User: The target is a TusA family sulfurtransferase from Sphingosinicellaceae.

Target sequence: MPQAENTHEKQAHRVDARGMRCPLPVLRLRRLAEEVGGGVIELLATDPAARTDVPAFCAQKGWTLESVTEQPDGATLYRVKLG

Starting minibinder: MLIITLERDGETLDIVIRRLSKNSPGFAAIYDDNGEEIAFVSIRPRSGLSFNESVAYELSELFKEGVLSEEEMRKVRRALQ

In silico complex, binder last:
């Protein structure tokens, strides 16, 4: 049973990229960011390369990587503030 | 990692550019709207060129092969400035 995070944001959007190999998690993040245009996106990924790719992509876009949180199922949650 | 996104007939192409280290080749790969890789090139270090100039050089070879249009290559060069 996953532990609940008591940090729900009304404008947080989530993309589930577990099981996808890089660069696909970052490409899914990019697409959702273009669709929503702002706010916060939470990306779930299991490929260890995302630990390097997500911060690098955030730096390219000028976005803030607010947190990187390990999940009970072994995935990593990347919380990204757009803009 | 650098991603250049192009629009092609209502779909997207993503050019994913990786620089692994100063002394290793980088890579560029092009992904279609379904996330499928449709092209791949190594970005080899070249004397007298920056990394971005080497990227532009290698992507210009894909343009010569018909993988990228002239307009797409112009957008790539602008993104690499």
């Amino acid at each position: 049973m996953p532990q609940a995070e008591n940090t729900h944001e009304k404008q947080a959007h989530r993309v589930d990229a577990r099981g996808m190999r890089c660069p696909l998690p970052v490409l899914r993040l990019r697409r959702l960011a273009e669709e929503v245009g702002g706010g916060v996106i939470e990306l779930l990924a299991t490929d260890p390369a995302a630990r390097t790719d997500v911060p690098a992509f955030c730096a390219q876009k000028g976005w803030t990587l607010e947190s990187v949180t390990e999940q009970p199922d072994g995935a990593t949650l990347y919380r990204v503030k757009l803009g | 990692m650098l991603i250049i996104t192009l629009e092609r007939d209502g779909e997207t192409l993503d050019i994913v550019i990786r620089r692994l280290s100063k002394n290793s080749p980088g890579f560029a790969a092009i992904y279609d709207d379904n996330g499928e890789e449709i092209a791949f090139v190594s970005i080899r270090p070249r004397s007298g060129l920056s990394f971005n100039e080497s990227v532009a050089y290698e992507l210009s070879e894909l343009f010569k092969e018909g993988v990228l249009s002239e307009e797409e290559m112009r957008k790539v060069r602008r993104a690499l400035q």

All structures and effects on binding here are computed predictions, not laboratory measurements.

The binder's R18 forms a salt bridge with the target's D53. What happens to binding with R18E?

Model: It likely goes down. E18 puts a negative charge beside the target's D53, so attraction probably turns into repulsion. The starting design remains the parent sequence.

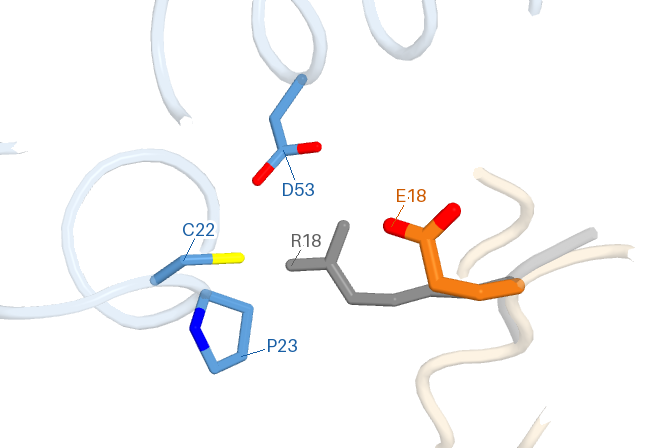
R18E with the target's C22, P23 and D53, showing the old side chain in gray, the new in orange and target residues in blue. Each close-up shows one of several predicted models, with close polar atoms joined by dashes; the discussion ignores those that don't recur across predictions.

User: The binder's Y31, on strand 3, rests against the target's P23 and L27. Verdict on Y31T?

Model: Highly detrimental in the prediction, so Y31 stays. The candidate has no reliable placement on the target. Threonine is probably too small to cover the nonpolar patch under the ring.

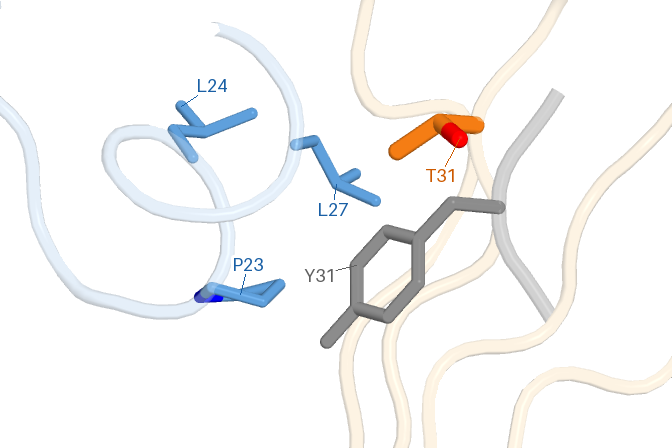
Y31T with the target's P23, L24 and L27.

User: The binder's L2, on strand 1, touches the target's Q60. Claim: L2F binds better than the parent sequence. Agree or disagree?

Model: Agree, it is predicted to bind better, and L2F is carried forward. F2 still meets the target's Q60, perhaps offering it a broader surface. The binder's T12 also gains a hydrogen bond to the target's R30.

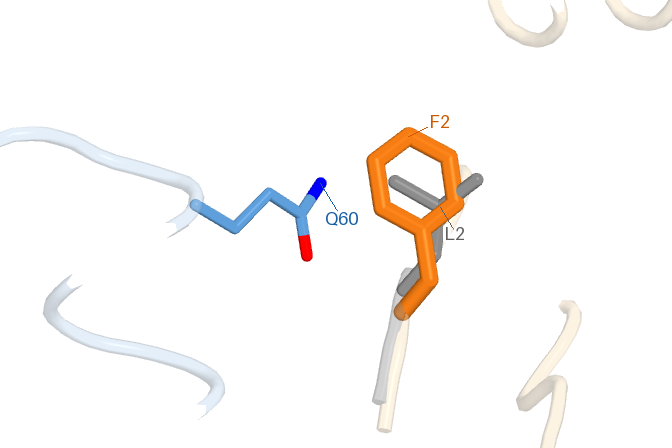
L2F with the target's Q60.

User: The next candidate combines D14H, R18I and G35Y. The binder's D14 lies against the target's L27 and R30, forming a salt bridge with the latter. R18 pairs with the target's D53, and G35 grazes its L24. Is affinity gained or lost?

Model: Predicted affinity drops sharply, and the edits are discarded. No dependable binding arrangement emerges. Removing the salt bridges or crowding a glycine loop could be responsible, but the effects cannot be separated.

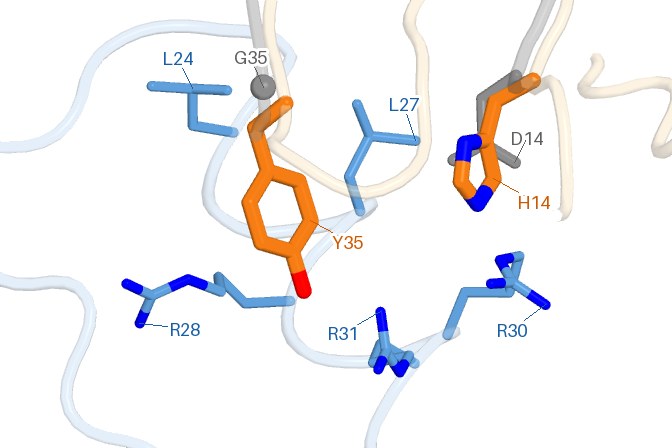
D14H and G35Y with the target's L24, L27, R28, R30 and R31.

User: What happens with D14N alone, at the binder position that pairs with the target's R30?

Model: Binding likely stays put, and D14 is retained. N14 touches the target's L27 and hydrogen bonds to its R30, which may substitute for the salt bridge. The binder's T12 loses its bond to that arginine, and its V16 loses contact with that leucine.

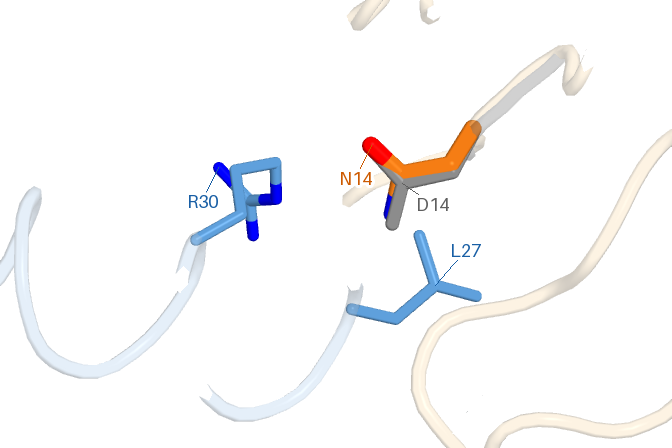
D14N with the target's L27 and R30.

User: In the parent sequence, T12 on strand 2 hydrogen bonds to the target's R30. Verdict on T12A?

Model: Beneficial, as modelled, so T12A joins the parent sequence. A12 only brushes the target's R30. The hydrogen bond appears dispensable, though the contacts do not explain the gain.

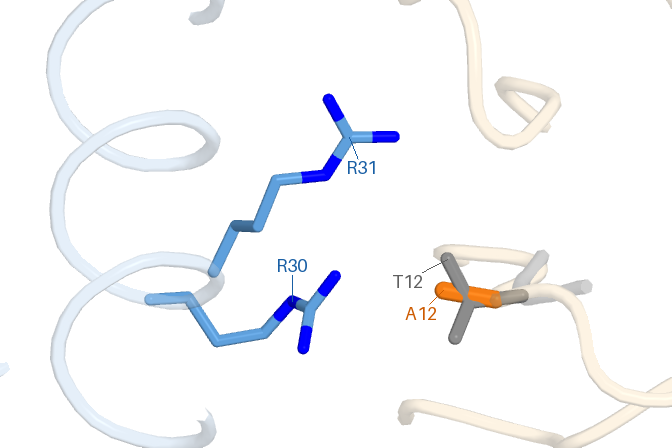
T12A with the target's R30 and R31.

User: Consider D14L, Y31W and D33F. The binder's D14 meets the target's L27 and R30, and Y31 covers its P23 and L27. The binder's D33 holds the target's R31 through a salt bridge and a backbone hydrogen bond. Claim: this candidate binds better. Agree or disagree?

Model: Disagree; it is predicted to bind far worse and is set aside. L14 keeps the packing and F33 the backbone bond, but neither can form a salt bridge. W31 extends the old contacts to the target's L24, while the binder's I3 and T5 lose packing against the target's L27 and R30, respectively. Leaving the arginines without these acidic partners may be costly, as may the larger ring.

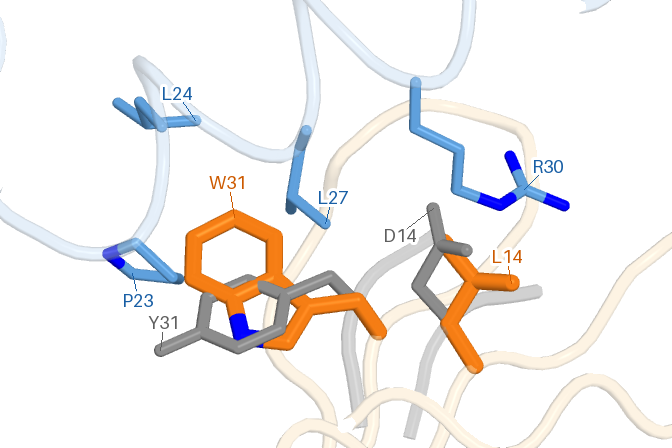
Y31W and D14L with the target's P23, L24, L27 and R30.

User: Next are I3V, F27E and S54N. The binder's I3 touches the target's L27 and F57 and makes a backbone hydrogen bond to its Q60. The binder's F27 and S54 have no lasting target contact. Is affinity gained or lost?

Model: A gain is predicted, and this candidate becomes the parent sequence. V3 keeps the contacts with the target's F57 and Q60 but leaves its L27. The binder's E27 and N54 remain outside the interface. These contacts offer no clear explanation, and no single edit can take the credit.

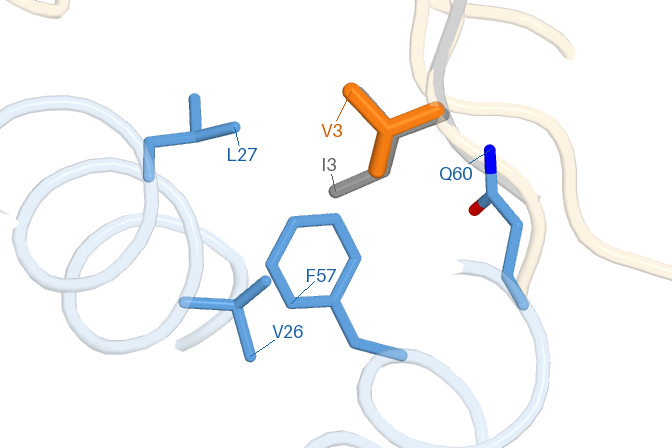
I3V with the target's V26, L27, F57 and Q60.

User: The binder's loop residues S24 and P25, and S42 on strand 4, do not consistently reach the target. What happens with S24N, P25S and S42F?

Model: Binding likely stays about level, presumably because the replacements do not engage the target either. The parent sequence is unchanged.

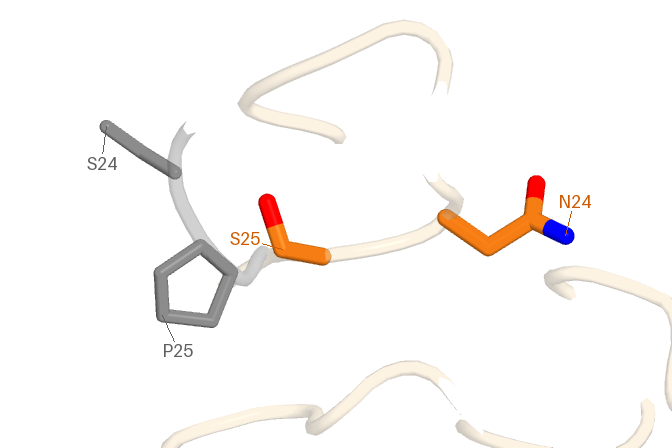
S24N and P25S, with the old binder overlaid on the new pose and no target residue near enough to draw.

User: The binder's F2 leans on the target's Q60, while its own E11 and E65 lack stable target contacts. Verdict on F2R, E11K and E65K?

Model: Detrimental by prediction, so none is kept. R2 still meets the target's Q60, the lysines find no steady partner, and the binder's V3 picks up the target's L27. Each edit makes the binder more positive, which may suit this arginine-bearing site poorly, though losing the ring could also matter.

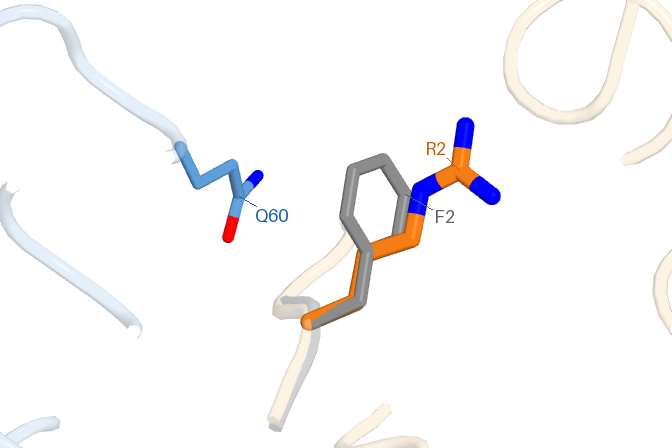
F2R with the target's Q60.

User: The binder's V41, S47 and Y57 lie outside the interface, in strand 4, a loop and helix 1. Claim: V41A, S47P and Y57A together improve binding. Agree or disagree?

Model: Disagree; computed binding is about equal, and the parent sequence stands. The new residues likewise make no persistent target contact.

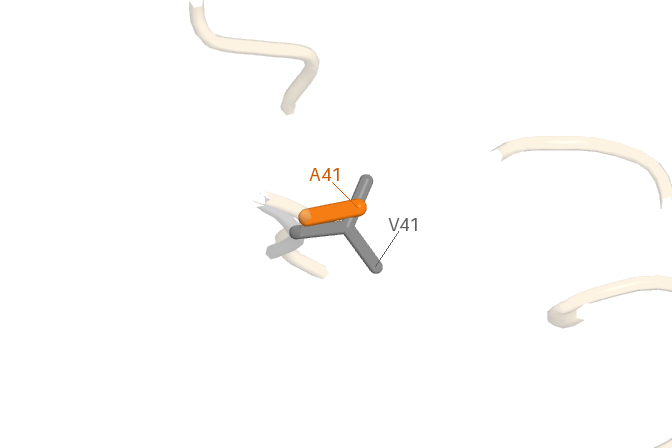
V41A, with no target residue close enough to show.

User: The binder's loop residue E37 has no regular partner on the target. Does E37Q gain or lose affinity?

Model: Neither, according to the prediction, so E37 remains. Q37 has no such partner either, suggesting that this charge matters little.

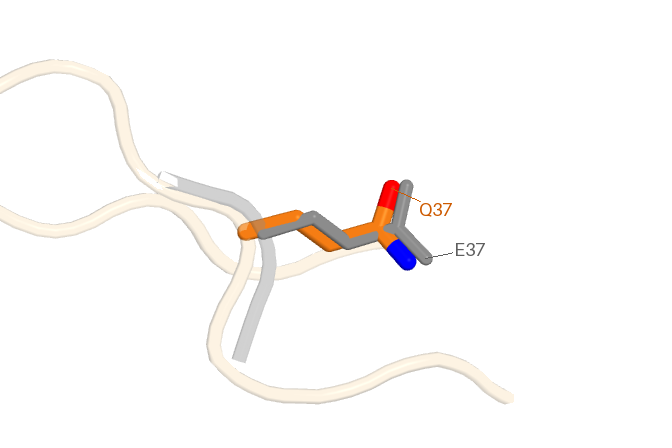
E37Q, with no target residue within drawing range.

User: What happens with Y57A alone, at that noncontacting position on the binder's helix 1?

Model: Binding likely holds steady, as it does in the combination. The binder's A57 stays off the interface, which probably explains the tolerance. The edit is not adopted.

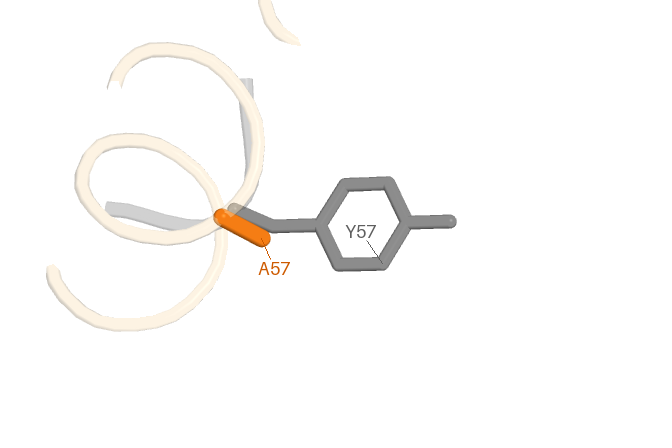
Y57A, with no target residue near enough to appear.

User: The binder's D14, R18 and D33 form salt bridges with the target's R30, D53 and R31, respectively. Verdict on D14N, R18S and D33R?

Model: Strongly detrimental, as modelled, and the edits are dropped. N14 touches the target's L27 and hydrogen bonds to its R30, S18 has no lasting contact, and R33 merely skims the target's R31. Since D14N alone is about neutral in an earlier parent sequence, suspicion falls on R18S and D33R, although the losses may compound.

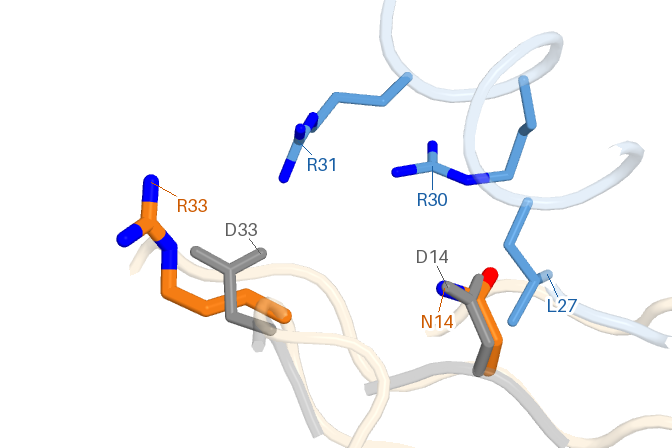
D14N and D33R with the target's L27, R30 and R31.

User: The binder's Y31 still covers the target's P23 and L27. Claim: Y31Q binds better. Agree or disagree?

Model: Disagree; predicted binding is far worse, so tyrosine stays. Q31 touches the same residues, and the binder's V3 and R18 add contacts with the target's L27 and C22, respectively. A flexible polar amide probably covers this nonpolar patch less well than a flat ring.

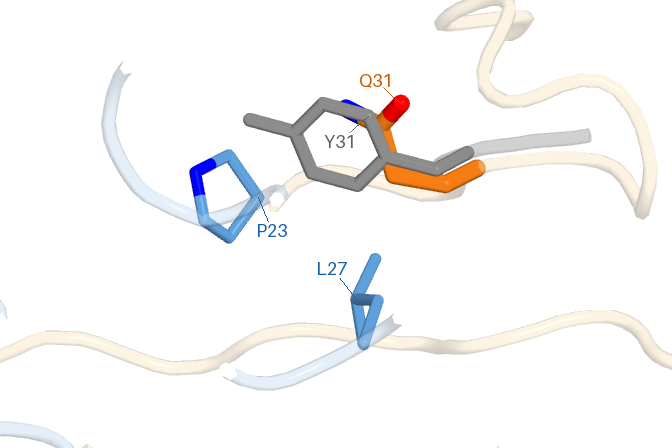
Y31Q with the target's P23 and L27.

User: The binder's F63, on helix 1, makes no sustained target contact. Does F63Q gain or lose affinity?

Model: Neither gain nor loss is expected, plausibly because Q63 also sits outside the interface. The parent sequence keeps F63.

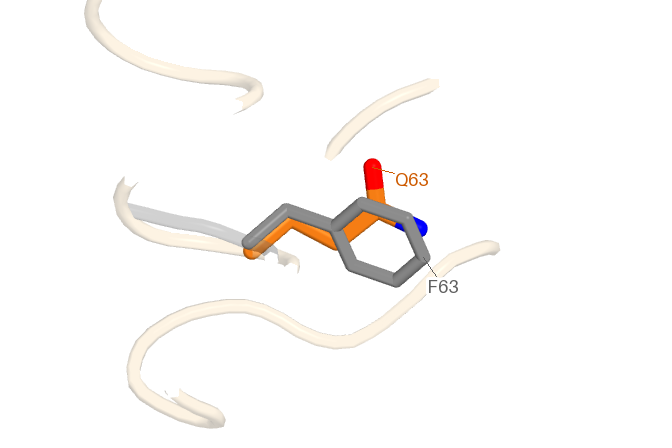
F63Q, with no target residue close enough to include.

User: What happens with Y31K, replacing the binder's ring over the target's P23 and L27?

Model: Binding likely falls steeply, and the edit is rejected. K31 reaches both residues, and the binder's V3 gains contact with the target's L27. As with glutamine, reaching the patch seems insufficient without the ring's shape, and burying a charge may add a penalty.

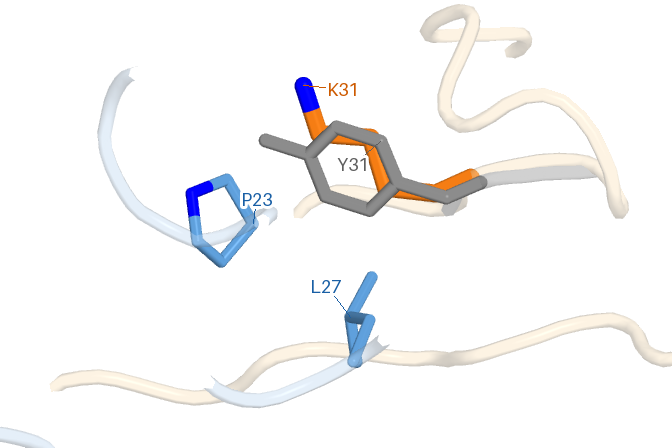
Y31K with the target's P23 and L27.

User: The binder's A12 lightly touches the target's R30. Verdict on A12R?

Model: Detrimental in the prediction, so A12 stays. R12 lies against the target's R30 and E34 and forms a salt bridge with the glutamate. Repulsion between the arginines probably outweighs that attraction.

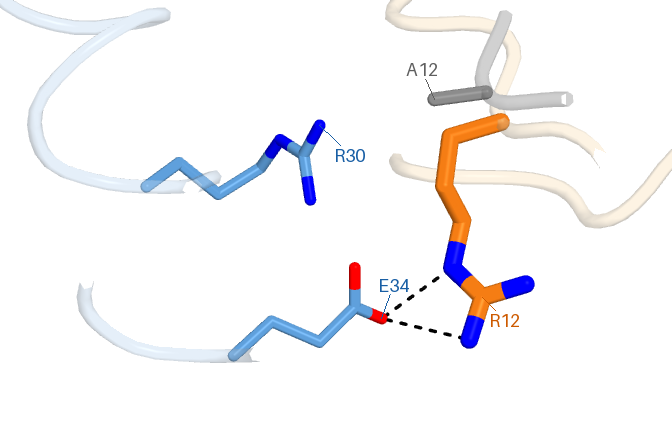
A12R with the target's R30 and E34.

User: Which design is best overall, and what does this target want from a binder?

Model: The best carries L2F, I3V, T12A, F27E and S54N. It is predicted to bind far better than the start, with a confidently modelled interface.

Final sequence: MFVITLERDGEALDIVIRRLSKNSPGEAAIYDDNGEEIAFVSIRPRSGLSFNENVAYELSELFKEGVLSEEEMRKVRRALQ

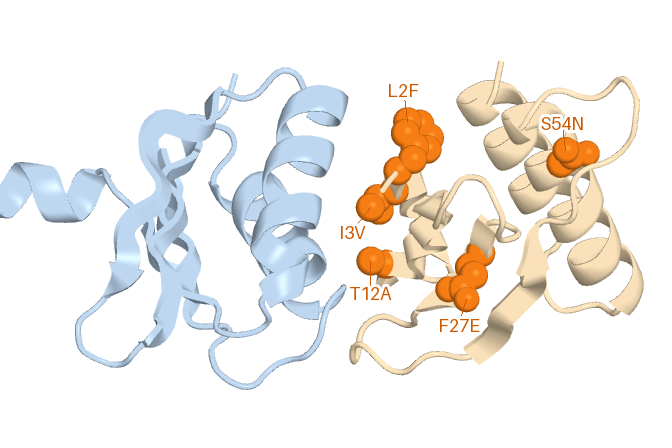
The final complex, with the target pale blue, the binder pale orange and side chains that differ from the start as orange spheres.

The predictions favor nonpolar packing flanked by complementary charges. The clearest preference is tyrosine at binder position 31, which joins the binder's V16 over the target's P23 and L27. They also favor arginine at 18 facing the target's D53, and aspartate or asparagine at 14 facing its R30. Aspartate at 33 appears to suit the target's R31, though that evidence comes only from combined edits.

Along the binder's first strand, the predictions favor phenylalanine over leucine at 2, against the target's Q60. Valine fits at 3, touching the target's F57 and making a backbone hydrogen bond to its Q60. The binder's M1 covers the target's P23, V26 and D53, and the binder's T5 hydrogen bonds to the target's R30, but alternatives at these positions are untested. At binder position 12, small alanine is preferred.

The predictions argue against threonine, glutamine or lysine at binder position 31, like charges beside the target's D53 or R30, and removing several salt bridges together. Candidates edited only outside the interface change predicted binding little.